Designing an antibody Fv against a lasso peptide biosynthesis B2 protein

The target is the lasso peptide biosynthesis B2 protein of a Rhodanobacteraceae bacterium.

Target sequence: MSKFKAKWQAWRALPVSERRQLLRLLMLLPMMHASLALAGYARTRRWCERLSDRPTWQRASAQDIDAARRLTELAAIAGRHGITQASCLRQALVVSTLLRRRGLDAKLQIGVQDDGETFGAHAWVAVDGVATDVPGIEIHHHPLSR

Starting Fv, numbered sequentially along each chain: VH: EVQLVQSGPELKKPGASVKVSCKASGYTFTSYNINWVRQAPGQGLEWMGWISTYKGKPTYADDFKGRFVFSLDTSVSTAYLQISSLKAEDTAVYYCERLPYFENWGQGTLVTVSS VL: DIQVTQSPSSLSASVGDRVTITCITSTDEGFIWNWYQQKPGKVPKLLISGIDTLQPGVPSRFSGSGSGTDFTLTISSLQPEDVATYYCLQVGLNTFTFGQGTKVEIK

The two are predicted to dock like this:
């Protein structure tokens, strides 16, 4: 019961706007899982791109980068606490789609992470070349795409 | 130029041990992990595992837990594969490969195990 | 445990034919695929990384694609120098899984 009470207190401490985003992410991540299971990666990625494509992209301000990092953080929280745990691919697909719909040139990148604890497949989002899932300039991500 | 140069062919009897070396050059050895891949004669590629060159921690595929040991000597930029209690089925070419880009391979080391 | 099934195990085609090689994975979370070409007595050569990224120096007749758990290498117009064995590799988390290989020959 203490763990449940701590989760409830953490939820109530969030701004209302972030609680709304977290609820949206908690719904979108299972929908992304279903799409990947039923339609596969390539078709799902294509649908996400189609739903978020724009004729032009805004240059991301420093505030835009901070918001993108916060959205990435909220997606990770939703991925840990939802009905099913969500992989980095599902998180990155949702985050890149949402950021692109806001007008930012968010790119889904796939490749290999090596953070000393795990090594292997990783998916992340970059906005104007800045990865949104790392806090600094540490280079742990190795794209396999150009 | 990135190069991985492996030790020469080995002919061994069942029950012996072998140690294959993979010497790296042309890059910072501890910045890139080393993958080990086996290919028995006439057979396909088989992933054996990898070793973190930064932490020295190996990860083995399930079929290679036991008699197969990965190790490093970072002072000479070299990765090692040691196989103990050799069996005839261990006869294969053993490759090292630099991660994470999967494009730089050693030339392979043939280990032959026969009575 | 991730299972990868590569098909066909061998094929024979004429020069100029379109050749398709398929790998199927047991997990929907395996989203990174590499393709290798290996000629007899040679080390494997990376052709495609990250599903569809063509490596430098690889002819444009080679392409990679993926759909769900099905991933495909295509040679749009088979050439004599393409005779080789081809392997897919699924890049997972802490694990990597090769397909069984496809031997490509010319009639």
């Amino acid at each position: 019961m203490s763990k449940f009470k701590a989760k409830w207190q953490a939820w109530r401490a969030l701004p209302v706007s972030e609680r709304r985003q977290l609820l949206r992410l908690l719904m979108l991540l299972p929908m992304m899982h279903a799409s990947l299971a039923l339609a596969g990666y390539a078709r799902t990625r294509r649908w996400c791109e189609r739903l978020s494509d724009r004729p032009t992209w805004q240059r991301a301000s420093a505030q835009d980068i901070d918001a993108a990092r916060r959205l990435t953080e909220l997606a990770a929280i939703a991925g840990r606490h939802g009905i099913t745990q969500a992989s980095c691919l599902r998180q990155a697909l949702v985050v890149s789609t949402l950021l692109r719909r806001r007008g930012l040139d968010a790119k889904l990148q796939i490749g290999v992470q090596d953070d000393g604890e795990t090594f292997g497949a990783h998916a992340w989002v970059a906005v104007d070349g800045v990865a949104t899932d790392v806090p600094g300039i540490e280079i742990h991500h190795h794209p396999l795409s150009r | 130029e990135v190069q991985l140069v492996q030790s020469g062919p080995e002919l061994k009897k069942p029950g012996a041990s072998v140690k294959v070396s993979c010497k790296a050059s042309g890059y910072t050895f501890t910045s890139y992990n080393i993958n080990w891949v086996r290919q028995a004669p006439g057979q396909g590629l088989e992933w054996m595992g990898w070793i973190s060159t930064y932490k020295g921690k190996p990860t083995y595929a399930d079929d290679f837990k036991g008699r197969f040991v990965f190790s490093l000597d970072t002072s000479v930029s070299t990765a090692y594969l040691q196989i103990s209690s050799l069996k005839a089925e261990d006869t294969a070419v053993y490759y090292c490969e630099r991660l994470p880009y999967f494009e730089n391979w050693g030339q392979g080391t043939l280990v032959t195990v026969s009575s | 445990d991730i299972q990868v099934t590569q098909s066909p195990s061998s094929l024979s085609a004429s020069v100029g034919d379109r050749v398709t090689i398929t790998c199927i994975t047991s997990t929907d979370e395996g989203f990174i695929w590499n393709w290798y070409q290996q000629k007899p007595g040679k080390v494997p050569k990376l052709l495609i990384s990250g599903i569809d990224t063509l490596q430098p120096g690889v002819p444009s007749r080679f392409s990679g694609s993926g759909s769900g758990t099905d991933f495909t290498l295509t040679i749009s117009s088979l050439q004599p120098e393409d005779v080789a064995t081809y392997y897919c590799l699924q890049v997972g988390l802490n694990t990597f899984t090769f397909g069984q290989g496809t031997k490509v020959e010319i009639k």

All structures and outcomes here are computed predictions, plausible but untested by experiment.

1. The first step makes three light-chain replacements: F to V at position 31, S to F at position 49 and G to L at position 92. F31 rests against target L89, I110 and A121 to A123, while S49 and G92 hydrogen-bond to the target backbone at L144 and A121, respectively. The variant ranks far lower, so the starting Fv remains the working design. No reliable pose emerges, but valine is probably too small to replace the ring.

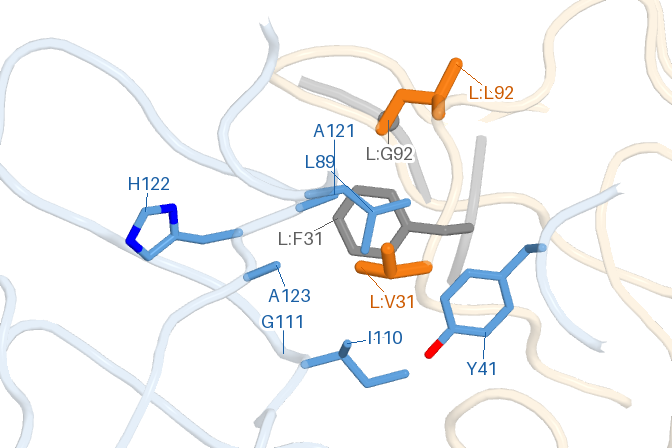
Light-chain F to V at position 31 and G to L at position 92, overlaid on the earlier pose near target L89, I110 and A121, with old side chains gray, new ones orange and target residues blue. The close-ups each come from a single predicted structure, whose polar contacts are dashed; only those that persist from model to model count as bonds in the text.

2. The light chain takes I to Y at position 32, I to L at position 51 and F to P at position 96. I32 touches target I110, G111 and A121, I51 meets target Y41, and F96 meets target F119. This is a much poorer predicted binder and is discarded. Its placement is uncertain; proline may remove an aromatic contact and distort its loop.

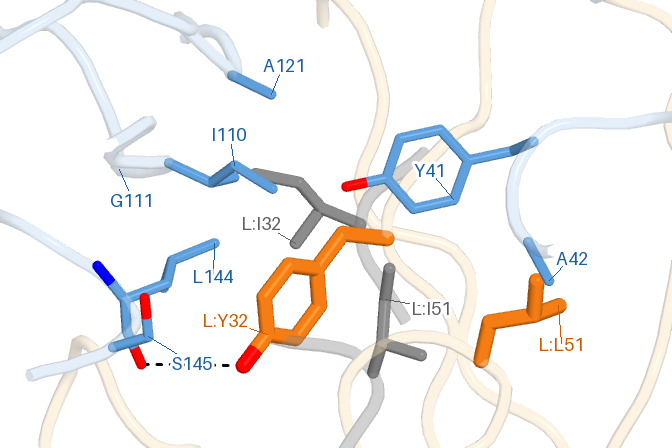
Light-chain I to Y at position 32 and I to L at position 51, near target Y41, I110 and A121.

3. Heavy-chain N to R at position 33 and P to Y at position 100 accompany light-chain G to L at position 92. N33 hydrogen-bonds to target D114 and touches F119, P100 contacts target V112, F119 and H142, and G92 bonds to target A121. The combination is expected to enhance affinity and becomes the working design. R33 forms a salt bridge with target D114, and Y100 adds a hydrogen bond to it. Together they may outweigh the backbone bond that L92 loses.

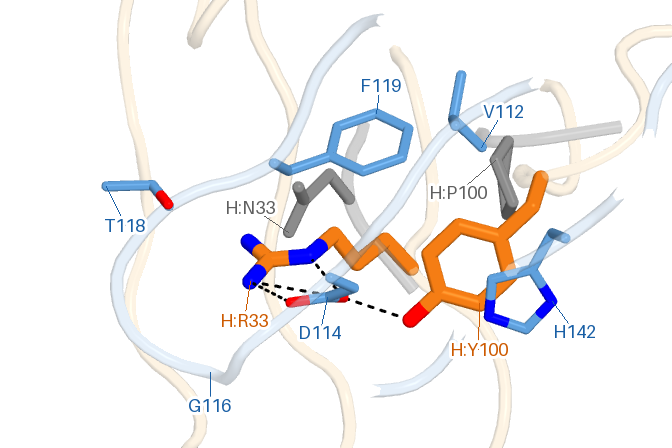
Heavy-chain P to Y at position 100 and N to R at position 33, beside target D114 and F119.

4. Heavy-chain Y to F at position 100 joins light-chain L to N at position 92 and N to E at position 94. Y100 bonds to target D114, L92 grazes target F119 to A121, and N94 bonds to the backbone of target F119. By the score, the result is far inferior. F100 loses the D114 bond, N92 regains the A121 bond, and E94 keeps its predecessor's contacts. These changes hardly explain so large a fall, though glutamate may be unwelcome near the target's acidic loop.

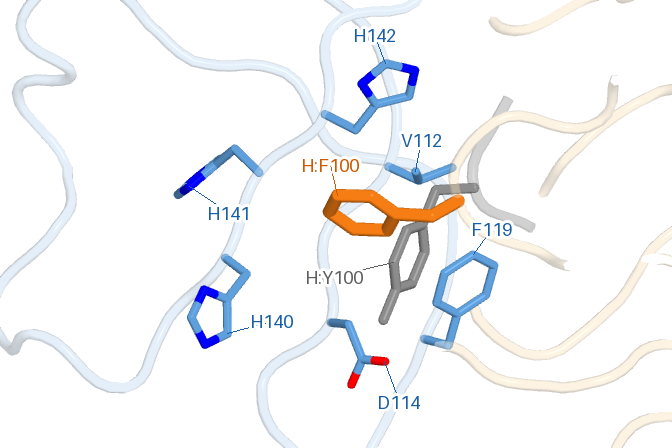
Heavy-chain Y to F at position 100, with target D114, F119 and H142.

5. The sole replacement is light-chain I to L at position 32, where isoleucine lies against target I110, G111 and A121. The variant ranks higher and is carried forward. Leucine keeps those contacts and reaches target L144, while light-chain D52 settles against target Y41. Branching farther from the backbone probably fits this nonpolar patch better.

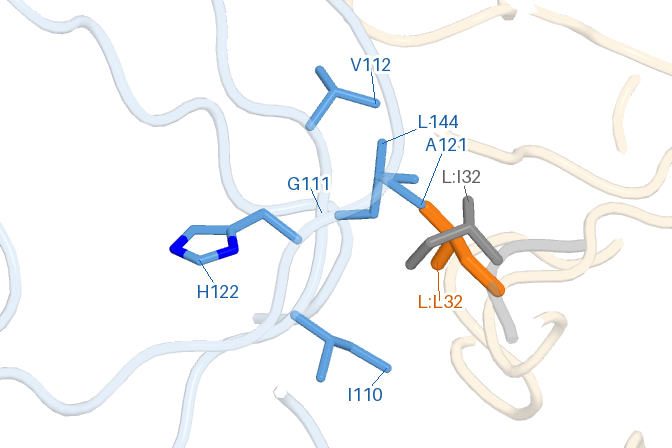
Light-chain I to L at position 32, among target I110, A121 and L144.

6. This step combines heavy-chain E to D at position 103 with light-chain L to F at position 32 and L to R at position 93. E103 has no stable contact, L32 covers the patch just described, and L93 touches target G120. A better predicted binder results, and all three replacements are kept. F32 extends to target V112, R93 hydrogen-bonds to target Q113 and T118, and D103 only brushes target R146. Broader packing and new polar bonds may both contribute.

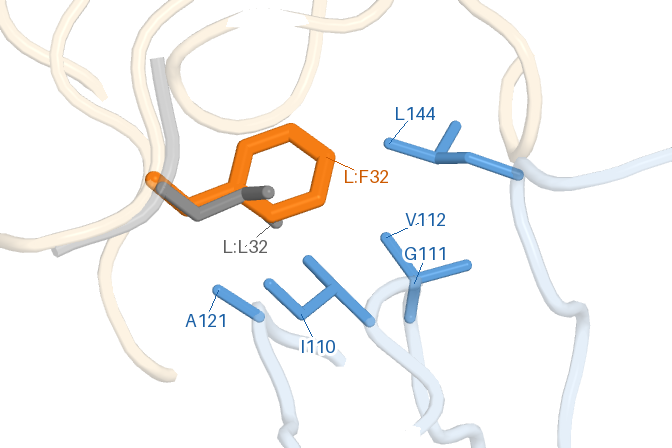
Light-chain L to F at position 32, among target I110, V112 and L144.

7. Heavy-chain Y to F at position 101 comes with light-chain F to R at position 32 and Q to N at position 55. Y101 leans on target H142, F32 covers the patch around target I110, and Q55 skims target R146. The set is expected to reduce affinity greatly and is dropped. No dependable pose is found, but burying arginine among nonpolar residues is a likely cost.

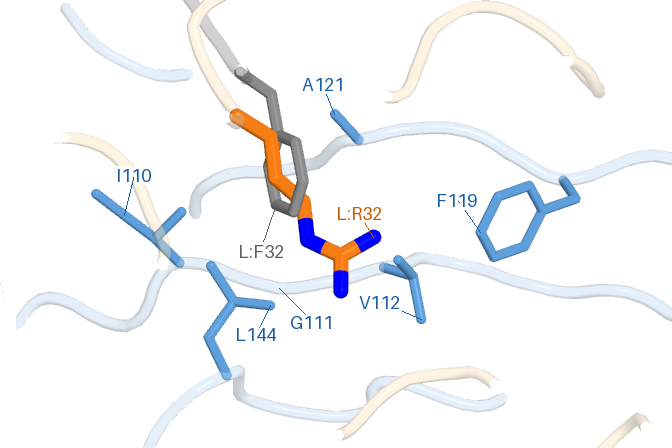
Light-chain F to R at position 32, near target I110, V112 and L144.

8. The replacements are heavy-chain F to W at position 102, and light-chain E to K at position 29 and G to Y at position 50. F102 contacts target V112, E29 grazes target Q85, and G50 lightly touches target I110 and L144. The variant falls far below the working design. It cannot be placed with confidence; the larger rings may crowd the interface.

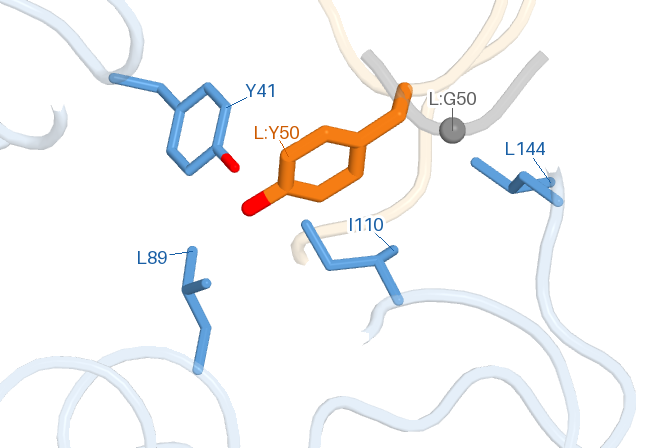
Light-chain G to Y at position 50, near target Y41, I110 and L144.

9. Heavy-chain F to E at position 102 joins light-chain G to I at position 50 and P to Q at position 56. F102 meets target V112, G50 lies near target I110 and L144, and P56 rests on target R146. Predicted binding is much poorer. I50 sits against target I110 and L144, but E102 and Q56 make no lasting contact, losses that may outweigh the added packing.

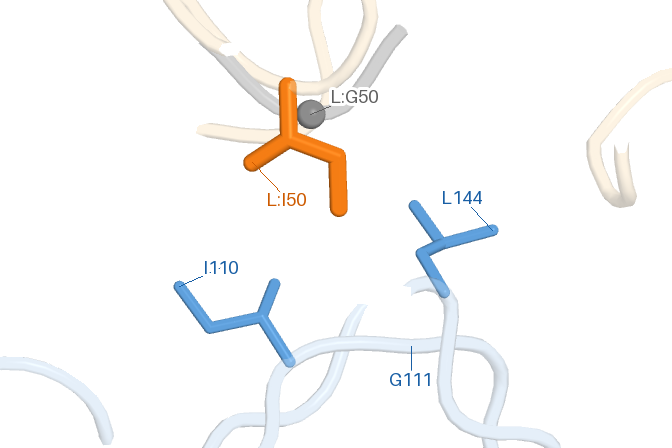
Light-chain G to I at position 50, beside target I110 and L144.

10. The light chain receives F to N at position 31, L to R at position 92 and R to Q at position 93. F31 contacts target C88, L89 and A121 to A123, L92 has only glancing contacts, and R93 bonds to target Q113 and T118. This design ranks far lower and is set aside. R92 and Q93 bond to the backbone of target A121, but N31 scarcely reaches the target and the R93 bonds vanish. Lost aromatic packing is a plausible cause.

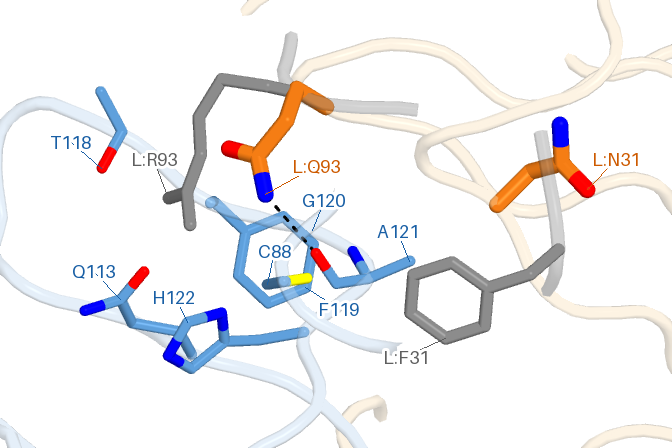
Light-chain R to Q at position 93 and F to N at position 31, with target C88, Q113 and A121.

11. Heavy-chain K to N at position 55 and Y to D at position 100 accompany light-chain Q to E at position 55. K55 bonds to target G116 and pairs with E117, Y100 spans target V112, D114, F119 and H142, and Q55 skims target R146. The variant is inferior by the score. The new residues make little or no contact, and aspartate may repel target D114. Extra bonds from light-chain R93 apparently do not compensate.

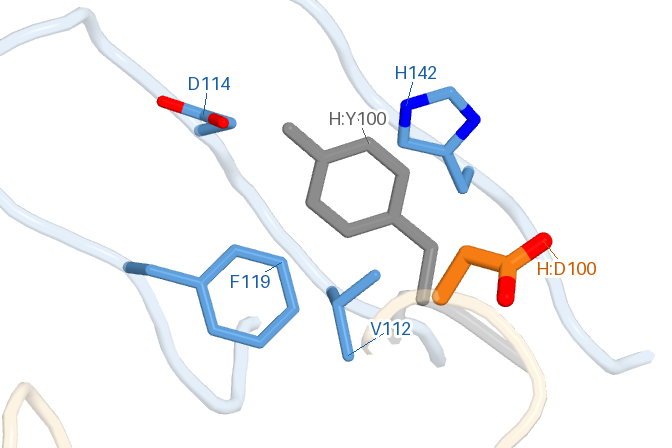
Heavy-chain Y to D at position 100, near target V112, D114 and F119.

12. Heavy-chain Y to W at position 101 and F to S at position 102 come with light-chain L to P at position 92. Y101 touches target H142, F102 touches target V112, and L92 grazes target F119 to A121. A large reduction in affinity is expected, so none is retained. W101 shifts onto target V112, P143 and L144, S102 loses contact, and light-chain R93 releases target T118. Serine may leave a gap, and proline may reshape the loop carrying R93.

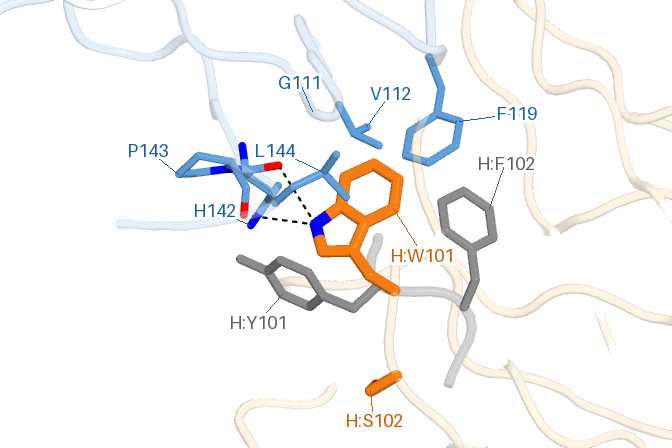
Heavy-chain Y to W at position 101 and F to S at position 102, with target V112, H142 and L144.

13. Light-chain S to F at position 49 alters a framework residue lying against target L144. The variant ranks lower, and serine stays. The ring touches only the same L144, while heavy-chain K55 loses its bond to target G116. Added bulk may nudge the Fv out of position without finding a new partner.

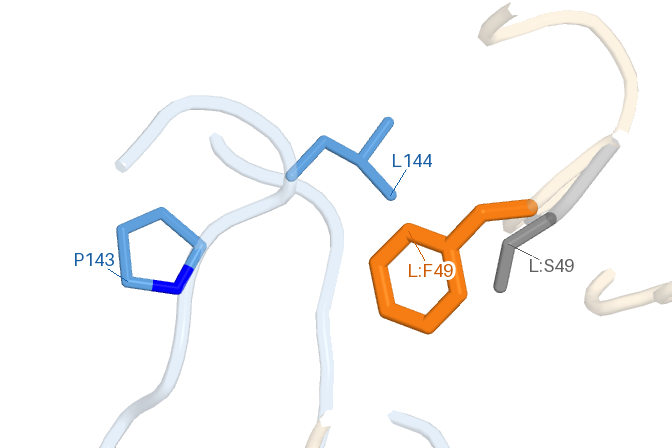
Light-chain S to F at position 49, beside target P143 and L144.

14. Heavy-chain K to T at position 55 and Y to P at position 100 join light-chain R to I at position 93. K55 engages target G116 and E117, Y100 bonds to target D114, and R93 bonds to target Q113 and T118. The ranking is about unchanged, and the working design stands. Those polar contacts disappear, yet P100 still covers target V112, F119 and H142, and I93 meets target T118 and G120. Packing may matter more here than the individual bonds.

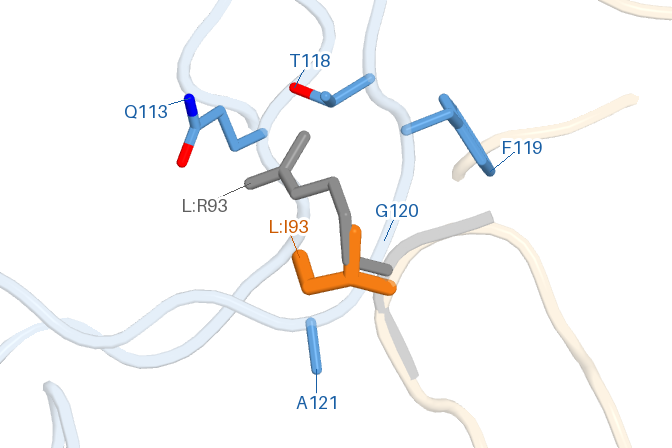
Light-chain R to I at position 93, near target Q113, T118 and G120.

15. Heavy-chain R to Y at position 33 and Y to P at position 100 accompany light-chain F to E at position 32. R33 and Y100 both engage target D114 and F119, while F32 covers target I110 to V112, A121 and L144. The result is a much poorer predicted binder. Y33 still bonds to target D114 and P100 keeps most of the packing, but E32 loses target I110 to V112. A charge on this nonpolar surface is the likeliest cause.

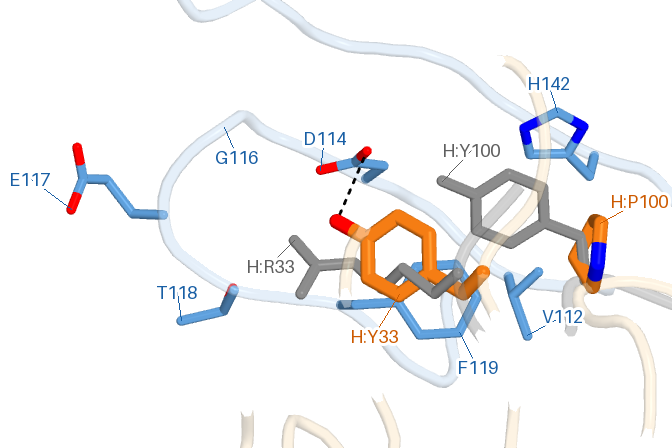
Heavy-chain Y to P at position 100 and R to Y at position 33, with target D114 and F119.

16. Heavy-chain Y to A at position 100 and Y to F at position 101 come with light-chain R to S at position 93. Both tyrosines touch target H142, Y100 also bonds to target D114, and R93 bonds to target Q113 and T118. The variant ranks lower and is not adopted. A100 keeps its packing partners except D114, while F101 and S93 only brush the target. A looser fit probably accounts for the decline.

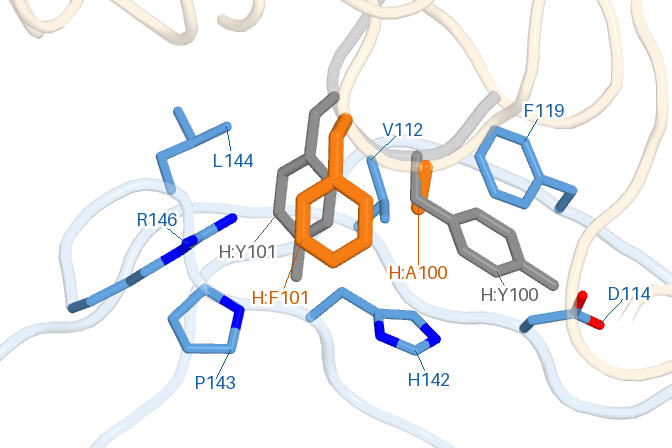
Heavy-chain Y to A at position 100 and Y to F at position 101, near target V112, F119 and H142.

The best design is that of step 6, which ranks far above the start. It carries heavy-chain R33, Y100 and D103 and light-chain F32, L92 and R93.

Final sequence: VH: EVQLVQSGPELKKPGASVKVSCKASGYTFTSYRINWVRQAPGQGLEWMGWISTYKGKPTYADDFKGRFVFSLDTSVSTAYLQISSLKAEDTAVYYCERLYYFDNWGQGTLVTVSS VL: DIQVTQSPSSLSASVGDRVTITCITSTDEGFFWNWYQQKPGKVPKLLISGIDTLQPGVPSRFSGSGSGTDFTLTISSLQPEDVATYYCLQVLRNTFTFGQGTKVEIK

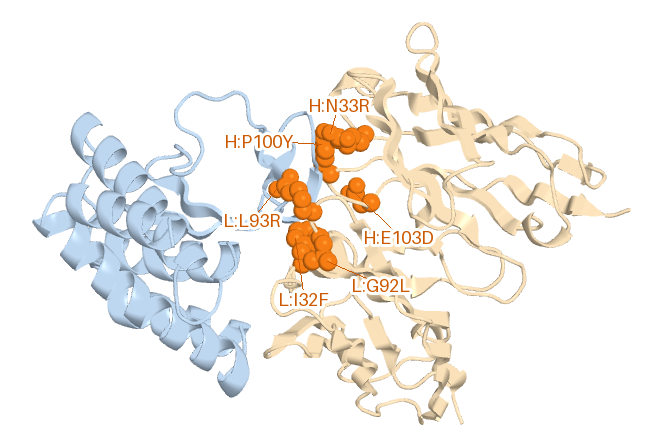
The final complex, with the target pale blue, the binder pale orange and side chains that differ from the start as orange spheres.

The predictions favor nonpolar cover of the target surface around I110, V112, A121 and L144. At light-chain position 32, leucine improves on isoleucine by itself, and phenylalanine belongs to the best combination. Beside it, light-chain F31 extends the cover to target C88 and L89. Heavy-chain W50, L99 and Y100 and light-chain F96 surround target F119, while heavy-chain Y101 and F102 supply rings for target H142 and V112.

Along target Q113 to T118, the predictions favor basic or hydrogen-bonding partners such as heavy-chain R33, K55 and Y100 and light-chain R93. The last three can be exchanged together at little predicted cost when proline at heavy-chain 100 and isoleucine at light-chain 93 preserve packing.

The predictions disfavor charge at light-chain 32, acid at heavy-chain 100, loss of the ring at light-chain 31 or heavy-chain 102, and bulk at light-chain 49 or 50. Of these cautions, only the one for light-chain 49 rests on a single replacement; the others are inferred from combinations.